# Mutating a minibinder against bacterial gluconokinase

Gluconokinase target: MPTQRGPIVVCGVSGCGKSTVGAALAAHLGVPFVDADDLHPAANIAKMAAGQPLTDSDRLPWLDAVGRWLADHADGVCACSALRHGYRDQLCRRAPGVRFVMLAVDPGVVKARVRARHGHFMPATLVDSQFAALEPHGPDEPGITVDATLPLDGVVDEIVDRVLR

Starting binder: SEARRREHDRIAREARRAIAAIDEAMEEFGPSDPDVVEALFDLFWAFAFDVREYRARYGDVSPELLELGRAFVRRLRRARSS

Structure prediction before any mutation:
């Protein structure tokens, strides 16, 4: 049985494999999984469409939904891009004990993975924008960076060995 | 101040580049393509967080940054209305 150690956030740019890794890790551990993109209730989307996130300095509806899930699922795994260091800090405040697994991948790998799923390339400019927005996992943050070019079971094994040992 | 102007201009420039890249992707793959929608949310949240930090540091948010926020939201609405 997995030891209660706090929730895990698998993070990185779009197309790096966050949901695939996160779901596989959660299945391996026998714990709940969520993709943060599935935590957008209609009311939060309506507020985003009205521009409310930019006018409410104390709240971002997306951050609140993810933070609440993490607080409610102390052994769970969440796939969430969490590109900004400050955003990850906010998750730590809402769910003490959270650990980040940053999936490291170069832009060429991301482009290849999108092509395999859709039969066409994601525009290079969109991939580049995501990597420009990415603030890598830092030494002052809980968690690790994992090479996402490894086979899936290798990525899961590395997470188990380095985060859950 | 000069630091304030540099931070403002960086946020605005990154947002314009992101929006242009999203528009290119939406034109090629459609506004509801799952990879495009995921990237759109990620880039919007990075921008929104940057604006929040800017407002916390400097007190105000320029009309330009607010308009860029609305531009992101228009893309999010198109992505949702399929």
């Amino acid at each position: 049985m997995p030891t209660q150690r706090g929730p895990i956030v698998v993070c990185g740019v779009s197309g790096c494999g966050k949901s695939t890794v996160g779901a596989a890790l959660a299945a391996h551990l026998g714990v709940p999984f969520v993709d943060a993109d599935d935590l957008h209730p209609a009311a939060n989307i309506a507020k985003m469409a009205a521009g409310q996130p930019l006018t409410d300095s104390d709240r971002l509806p997306w951050l609140d939904a993810v933070g609440r899930w993490l607080a409610d699922h102390a052994d769970g795994v969440c796939a969430c891009s969490a590109l900004r260091h400050g955003y990850r800090d906010q998750l730590c405040r809402r769910a003490p004990g959270v650990r980040f697994v940053m999936l490291a991948v170069d832009p060429g790998v991301v482009k290849a993975r999108v092509r395999a799923r859709h039969g066409h390339f994601m525009p290079a400019t969109l991939v580049d924008s995501q990597f420009a927005a990415l603030e890598p996992h830092g030494p002052d943050e809980p968690g690790i960076t994992v090479d996402a070019t490894l086979p899936l079971d290798g990525v899961v094994d590395e997470i188990v060995d380095r985060v859950l040992r | 101040s000069e630091a304030r102007r540099r931070e403002h201009d960086r946020i605005a420039r990154e947002a314009r580049r992101a929006i242009a890249a999203i528009d290119e992707a939406m034109e090629e793959f459609g506004p509801s393509d799952p990879d495009v929608v995921e990237a759109l949310f990620d880039l919007f949240w990075a921008f929104a967080f940057d604006v929040r930090e800017y407002r916390a540091r400097y007190g105000d948010v320029s009309p330009e940054l607010l308009e860029l926020g609305r531009a992101f939201v228009r893309r999010l609405r198109r992505a949702r209305s399929s």

All structures and effects on binding described here were computed, not measured.

## Candidate 1: E14F/F41L

Under E14F/F41L, predicted binding was better than at the start. On binder helix 1, position 14 traded a salt bridge with target R84 for packing against A133. On helix 2, F41 had rested on target H40, whereas L41 only grazed D37. Neither mutation was tested alone, and the pair became the baseline.

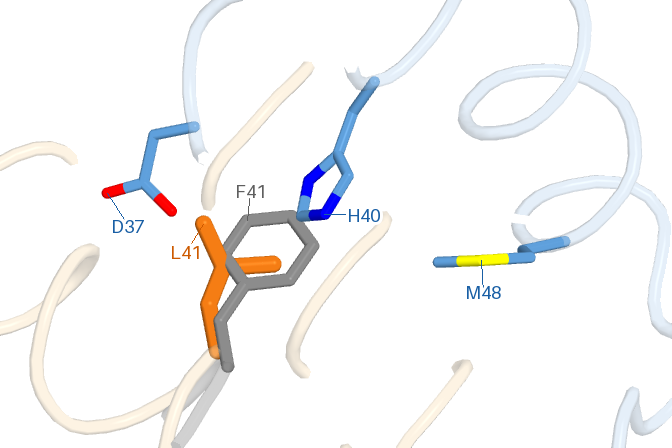
F41L, with the old side chain gray, the new one orange, and target D37, H40 and M48 blue. Only one of the repeated predictions is pictured each time, with dashes for its possible hydrogen bonds; the text goes by what most predictions agree on, which may be fewer bonds.

## Candidate 2: E24A/L43A/F49R

This variant was predicted to bind far less avidly than the baseline and was dropped. It could not be placed reliably. Binder E24 had hydrogen-bonded to target T125, L43 had packed against target S129 and Q130, and F49 had covered a patch including target R84 and Y87. Lost packing or repulsion between arginines could have contributed.

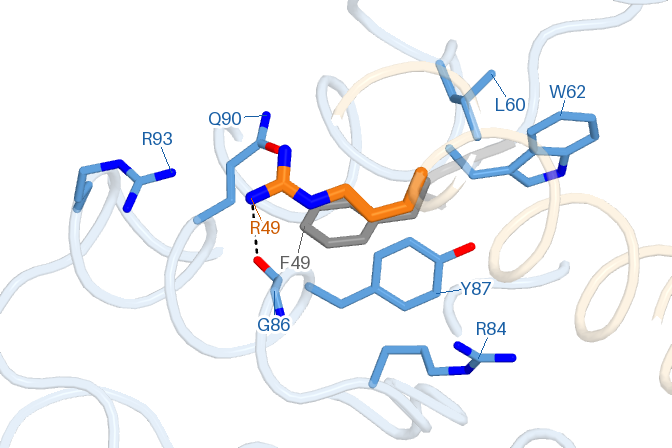
F49R with target R84, G86, Y87 and Q90.

## Candidate 3: V51N/R55N

With V51N/R55N, the modelled association deteriorated sharply, and the baseline stood. Binder V51 had touched target T55, while binder R55 had hydrogen-bonded to the backbone of target D56. No dependable pose emerged, but asparagine may have been too polar for the first role or too short for the second.

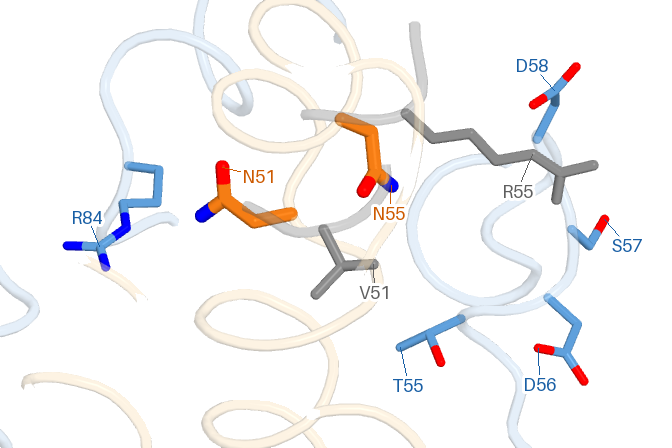
V51N/R55N laid onto the earlier pose, beside target T55, D56, S57 and D58.

## Candidate 4: E38D/W45R/R80F

Under E38D/W45R/R80F, predicted binding was essentially unaffected, and the mutations were not kept. Shortening binder E38 removed its salt bridge with target K18, and F80 found no stable partner. Binder R45 still packed against target W62 and formed a salt bridge with D37, while binder R52 gained one with target D64. Gains and losses may have cancelled.

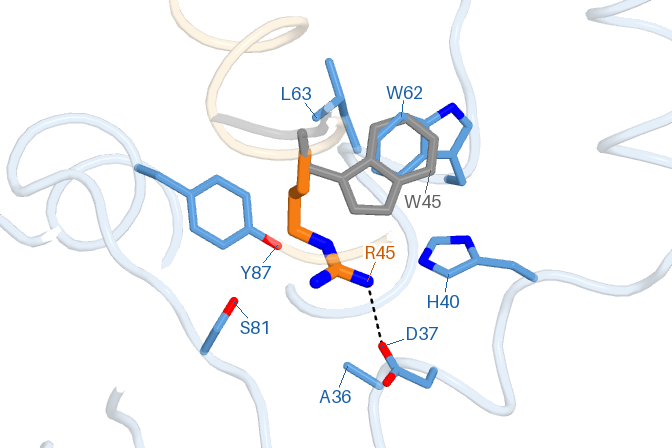
W45R with target D37, H40 and W62.

## Candidate 5: F47Q/R52E

The F47Q/R52E variant was expected to bind much less avidly and was discarded. Its placement was uncertain. Binder F47 had only brushed target T55, but R52 had hydrogen-bonded to the backbone of target D58. A glutamate beside that acidic loop may have been repelled, although F47Q could have contributed too.

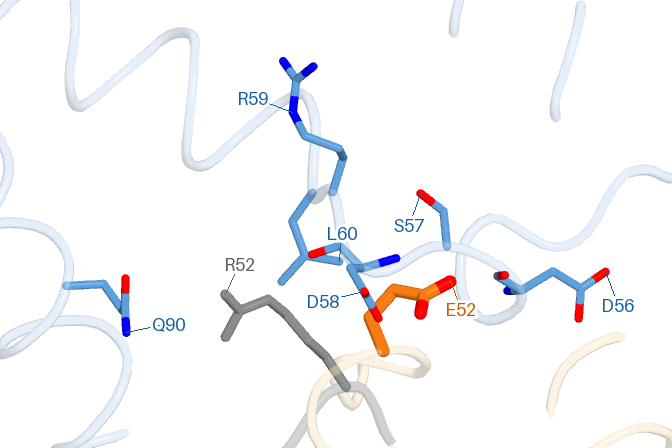
R52E laid onto the earlier pose, near target D56, D58, R59 and L60.

## Candidate 6: P34K/R77L

With P34K/R77L, the computed association seemed to hold, and the baseline was unchanged. Binder position 34 lost a marginal contact with target H118. On binder helix 3, L77 barely reached target A49, against which arginine had packed. Neither contact appeared essential in this setting.

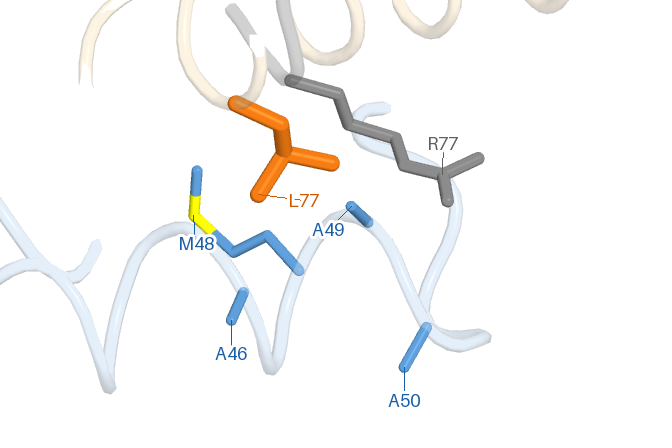
R77L with target A46, M48, A49 and A50.

## Candidate 7: R52Q

Under R52Q, predicted binding improved, and the mutation was carried forward. Binder R52 had contacted target D58 and L60; Q52 instead lay against target L63, as binder W45 now did too. The shorter, neutral side chain probably fitted this helical surface better, outweighing the lost backbone hydrogen bond.

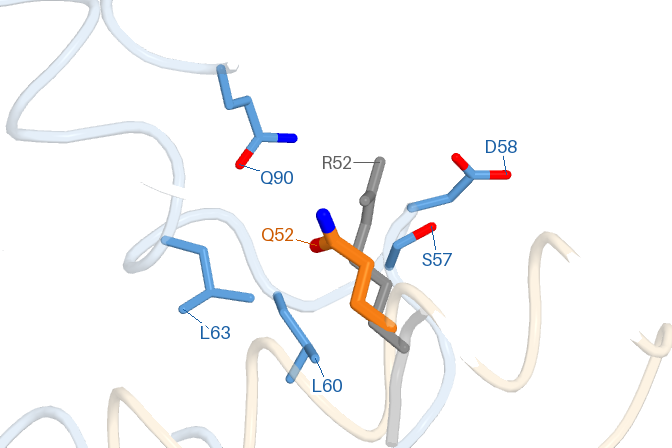
R52Q with target D58, L60 and L63.

## Candidate 8: I22M/A46L/F49V

This variant was predicted to bind far less avidly and was set aside, with no trustworthy pose. Binder I22 had scarcely met target L126, while A46 and F49 had both packed against target R84. Leucine may have crowded that spot, or valine may have covered the neighbouring target G86 and Y87 poorly.

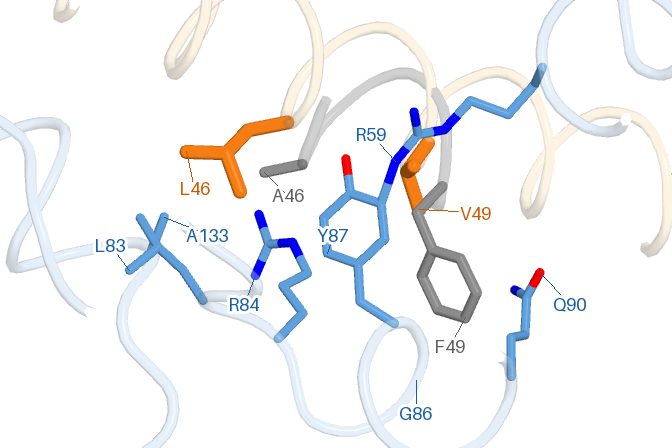
A46L/F49V with target R84, G86, Y87 and A133.

## Candidate 9: R17P/F29L

With R17P/F29L, the modelled association improved, giving a new baseline. Binder position 17 skimmed target S129 before and after. L29 kept contact with target H120 but lost F121 and P123. Elsewhere, binder F47 gained packing against target L54, and binder L76 against target A42. Proline usually strains a helix, and the local contacts did not explain the gain.

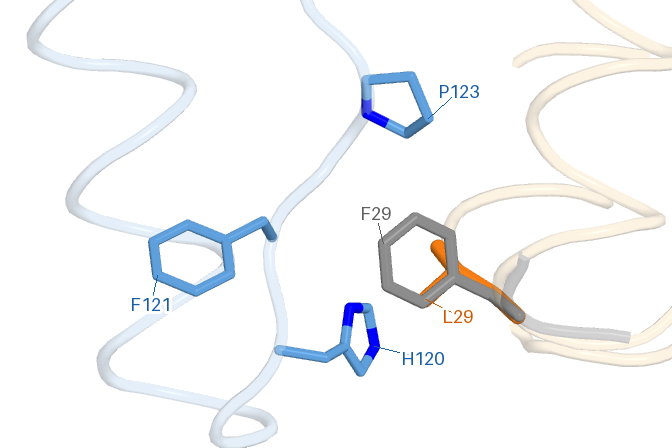
F29L with target H120, F121 and P123.

## Candidate 10: R77L

Under R77L alone, predicted binding was worse, so the baseline stayed. Binder R77 had lightly touched target A46 and A50, whereas L77 packed against A49. However, binder L41, F44 and W45 lost contacts with target A42, I45 and L63, respectively. The local gain may have come at the expense of helix 2's fit.

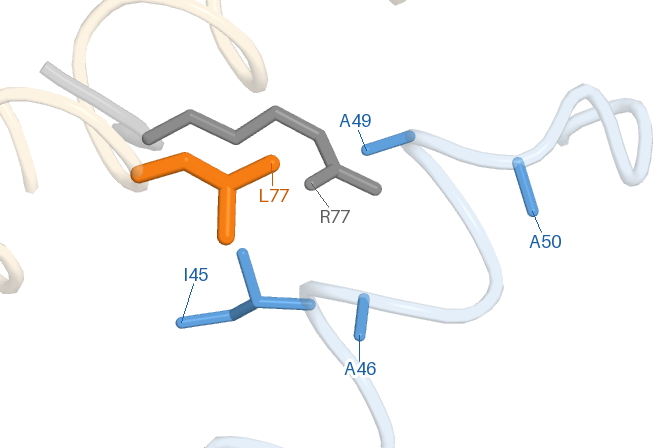
R77L with target I45, A46, A49 and A50.

## Candidate 11: W45S/G69F/R77L

The W45S/G69F/R77L variant was expected to bind more avidly and became the baseline. Binder S45 replaced tryptophan's broad packing with a hydrogen bond to target W62. On helix 3, G69 had hardly reached target L54, but F69 lay against the target's hydrophobic M48, P53, L54 and L60. Binder L77 met target I45, A46 and A49. Since R77L alone had been unfavourable, the gain presumably required one or both of its companions.

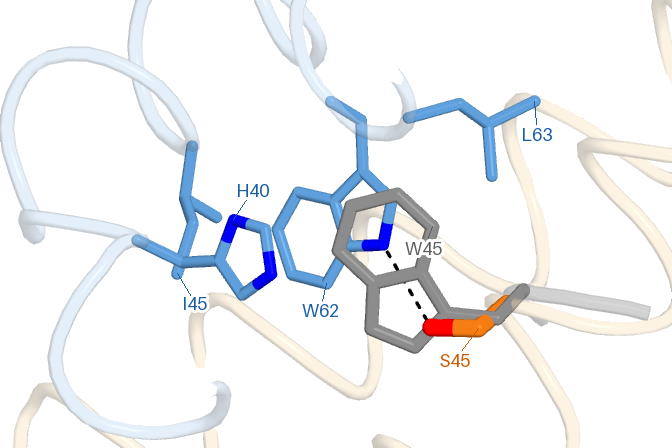
W45S with target H40, I45, W62 and L63.

## Candidate 12: A46W/F69G

With A46W/F69G, the computed association deteriorated greatly, and neither mutation was kept. Binder W46 retained contact with target R84 and added A133. Restoring binder G69 left only a glancing contact with target L54, and binder S45 lost its hydrogen bond to target W62. Uncovering the hydrophobic patch was a plausible cause, though bulk at binder position 46 could also have hurt.

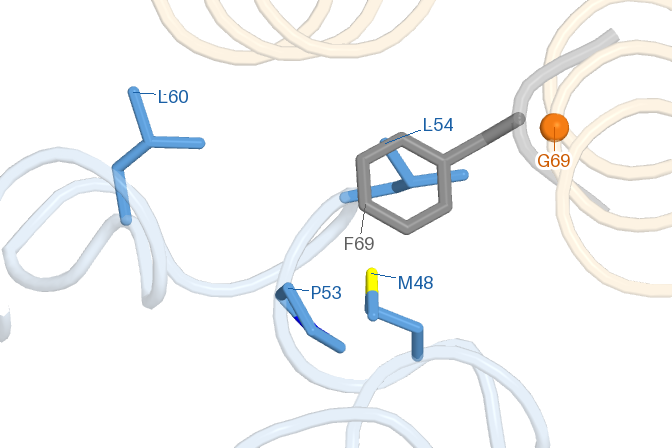
F69G with target M48, P53, L54 and L60.

## Candidate 13: D35Y/F49T

Under D35Y/F49T, predicted binding was about the same, and the baseline was retained. Binder Y35 exchanged a salt bridge with target R117 and a hydrogen bond to H118 for wider packing that included target P123, L126 and V127. Binder T49 still met target R84, G86 and Y87 but lost L63. An aromatic ring at position 49 thus seemed dispensable, at least alongside Y35.

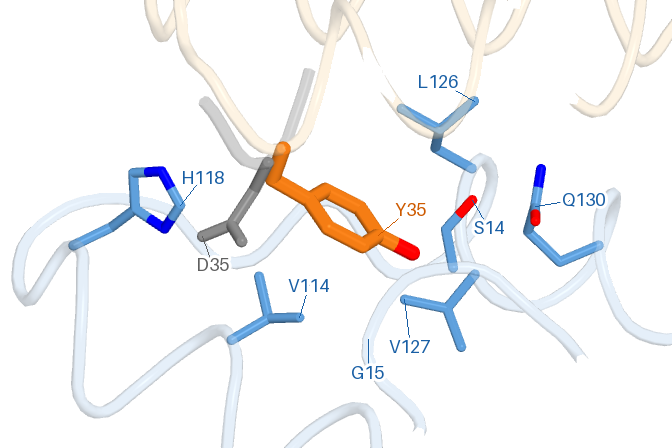
D35Y with target S14, V114, H118, L126 and V127.

## Candidate 14: D50Y/L76M

This variant was predicted to bind much less avidly and was rejected. No reliable complex emerged. Binder D50 had formed a salt bridge with target R84, and binder L76 had nestled against target I45 and W62. Replacing the charge partner with a bulky, neutral ring may have been costly, but that effect could not be separated from L76M.

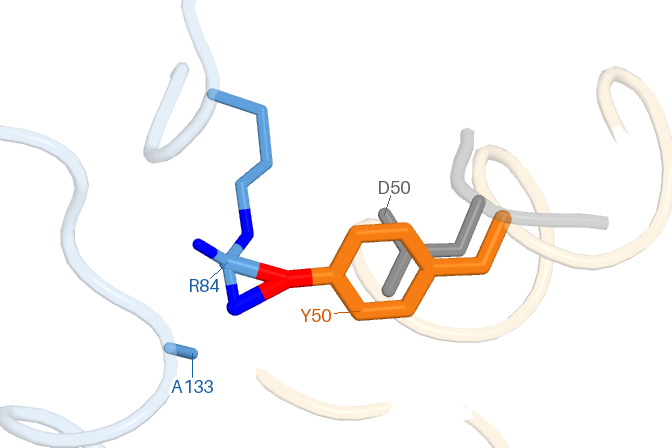
D50Y with target R84 and A133.

## Candidate 15: E38Q/D42A/Q52D

With E38Q/D42A/Q52D, the modelled association weakened severely, and the baseline remained. Binder positions 38 and 42 both lost salt bridges with target K18, and A42 also gave up the hydrogen bond to target S81. Binder D52 paired with target R59 but sat near the like-charged D56 and lost glutamine's hydrogen bonds to target L60 and Q90. Poorer charge matching at either site could explain the decline.

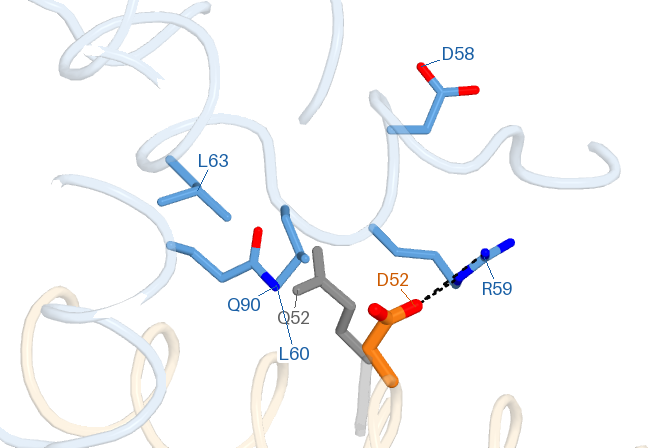
Q52D with target R59, L60, L63 and Q90.

## The final design

Candidate 11 was the best overall, with far better predicted binding than the start and a confidently modelled interface. It carried E14F/R17P/F29L/F41L/W45S/R52Q/G69F/R77L.

Final binder: SEARRREHDRIARFARPAIAAIDEAMEELGPSDPDVVEALLDLFSAFAFDVQEYRARYGDVSPELLELFRAFVRRLLRARSS

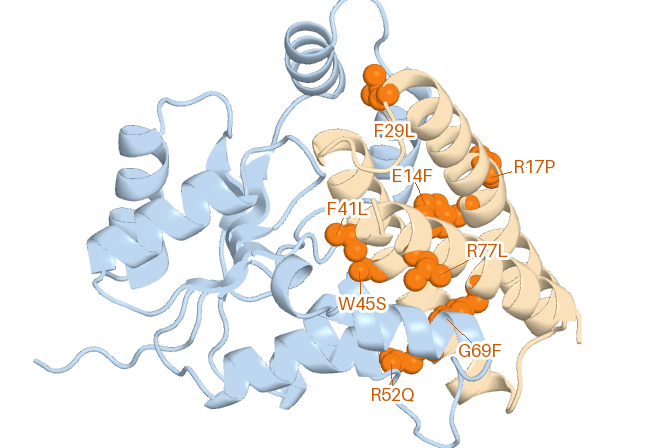
The final complex, with the target pale blue, the binder pale orange and the mutated side chains as orange spheres.

## What this target wanted from a binder

Along binder helix 2, the predictions favoured designs with acids facing the target's basic residues: E38 and D42 at target K18, and D50 at target R84. They also favoured neutral Q52 over arginine, the only improvement traced to a single mutation. Binder positions 35 and 49 tolerated a joint change that kept their target patches covered.

On helix 3, the favoured design placed hydrophobic F69 against target M48, P53, L54 and L60, and L76 and L77 against target I45. These came with a small, polar binder S45 beside target W62; L77 without S45 and F69 gave no benefit.

The predictions disfavoured variants with bulk at binder position 46, an acid at 52, arginine at 49, asparagines at 51 and 55, a return to glycine at 69, or neutral residues at 50 or at both 38 and 42. Each of these variants carried several mutations, so the individual warnings remained inferences.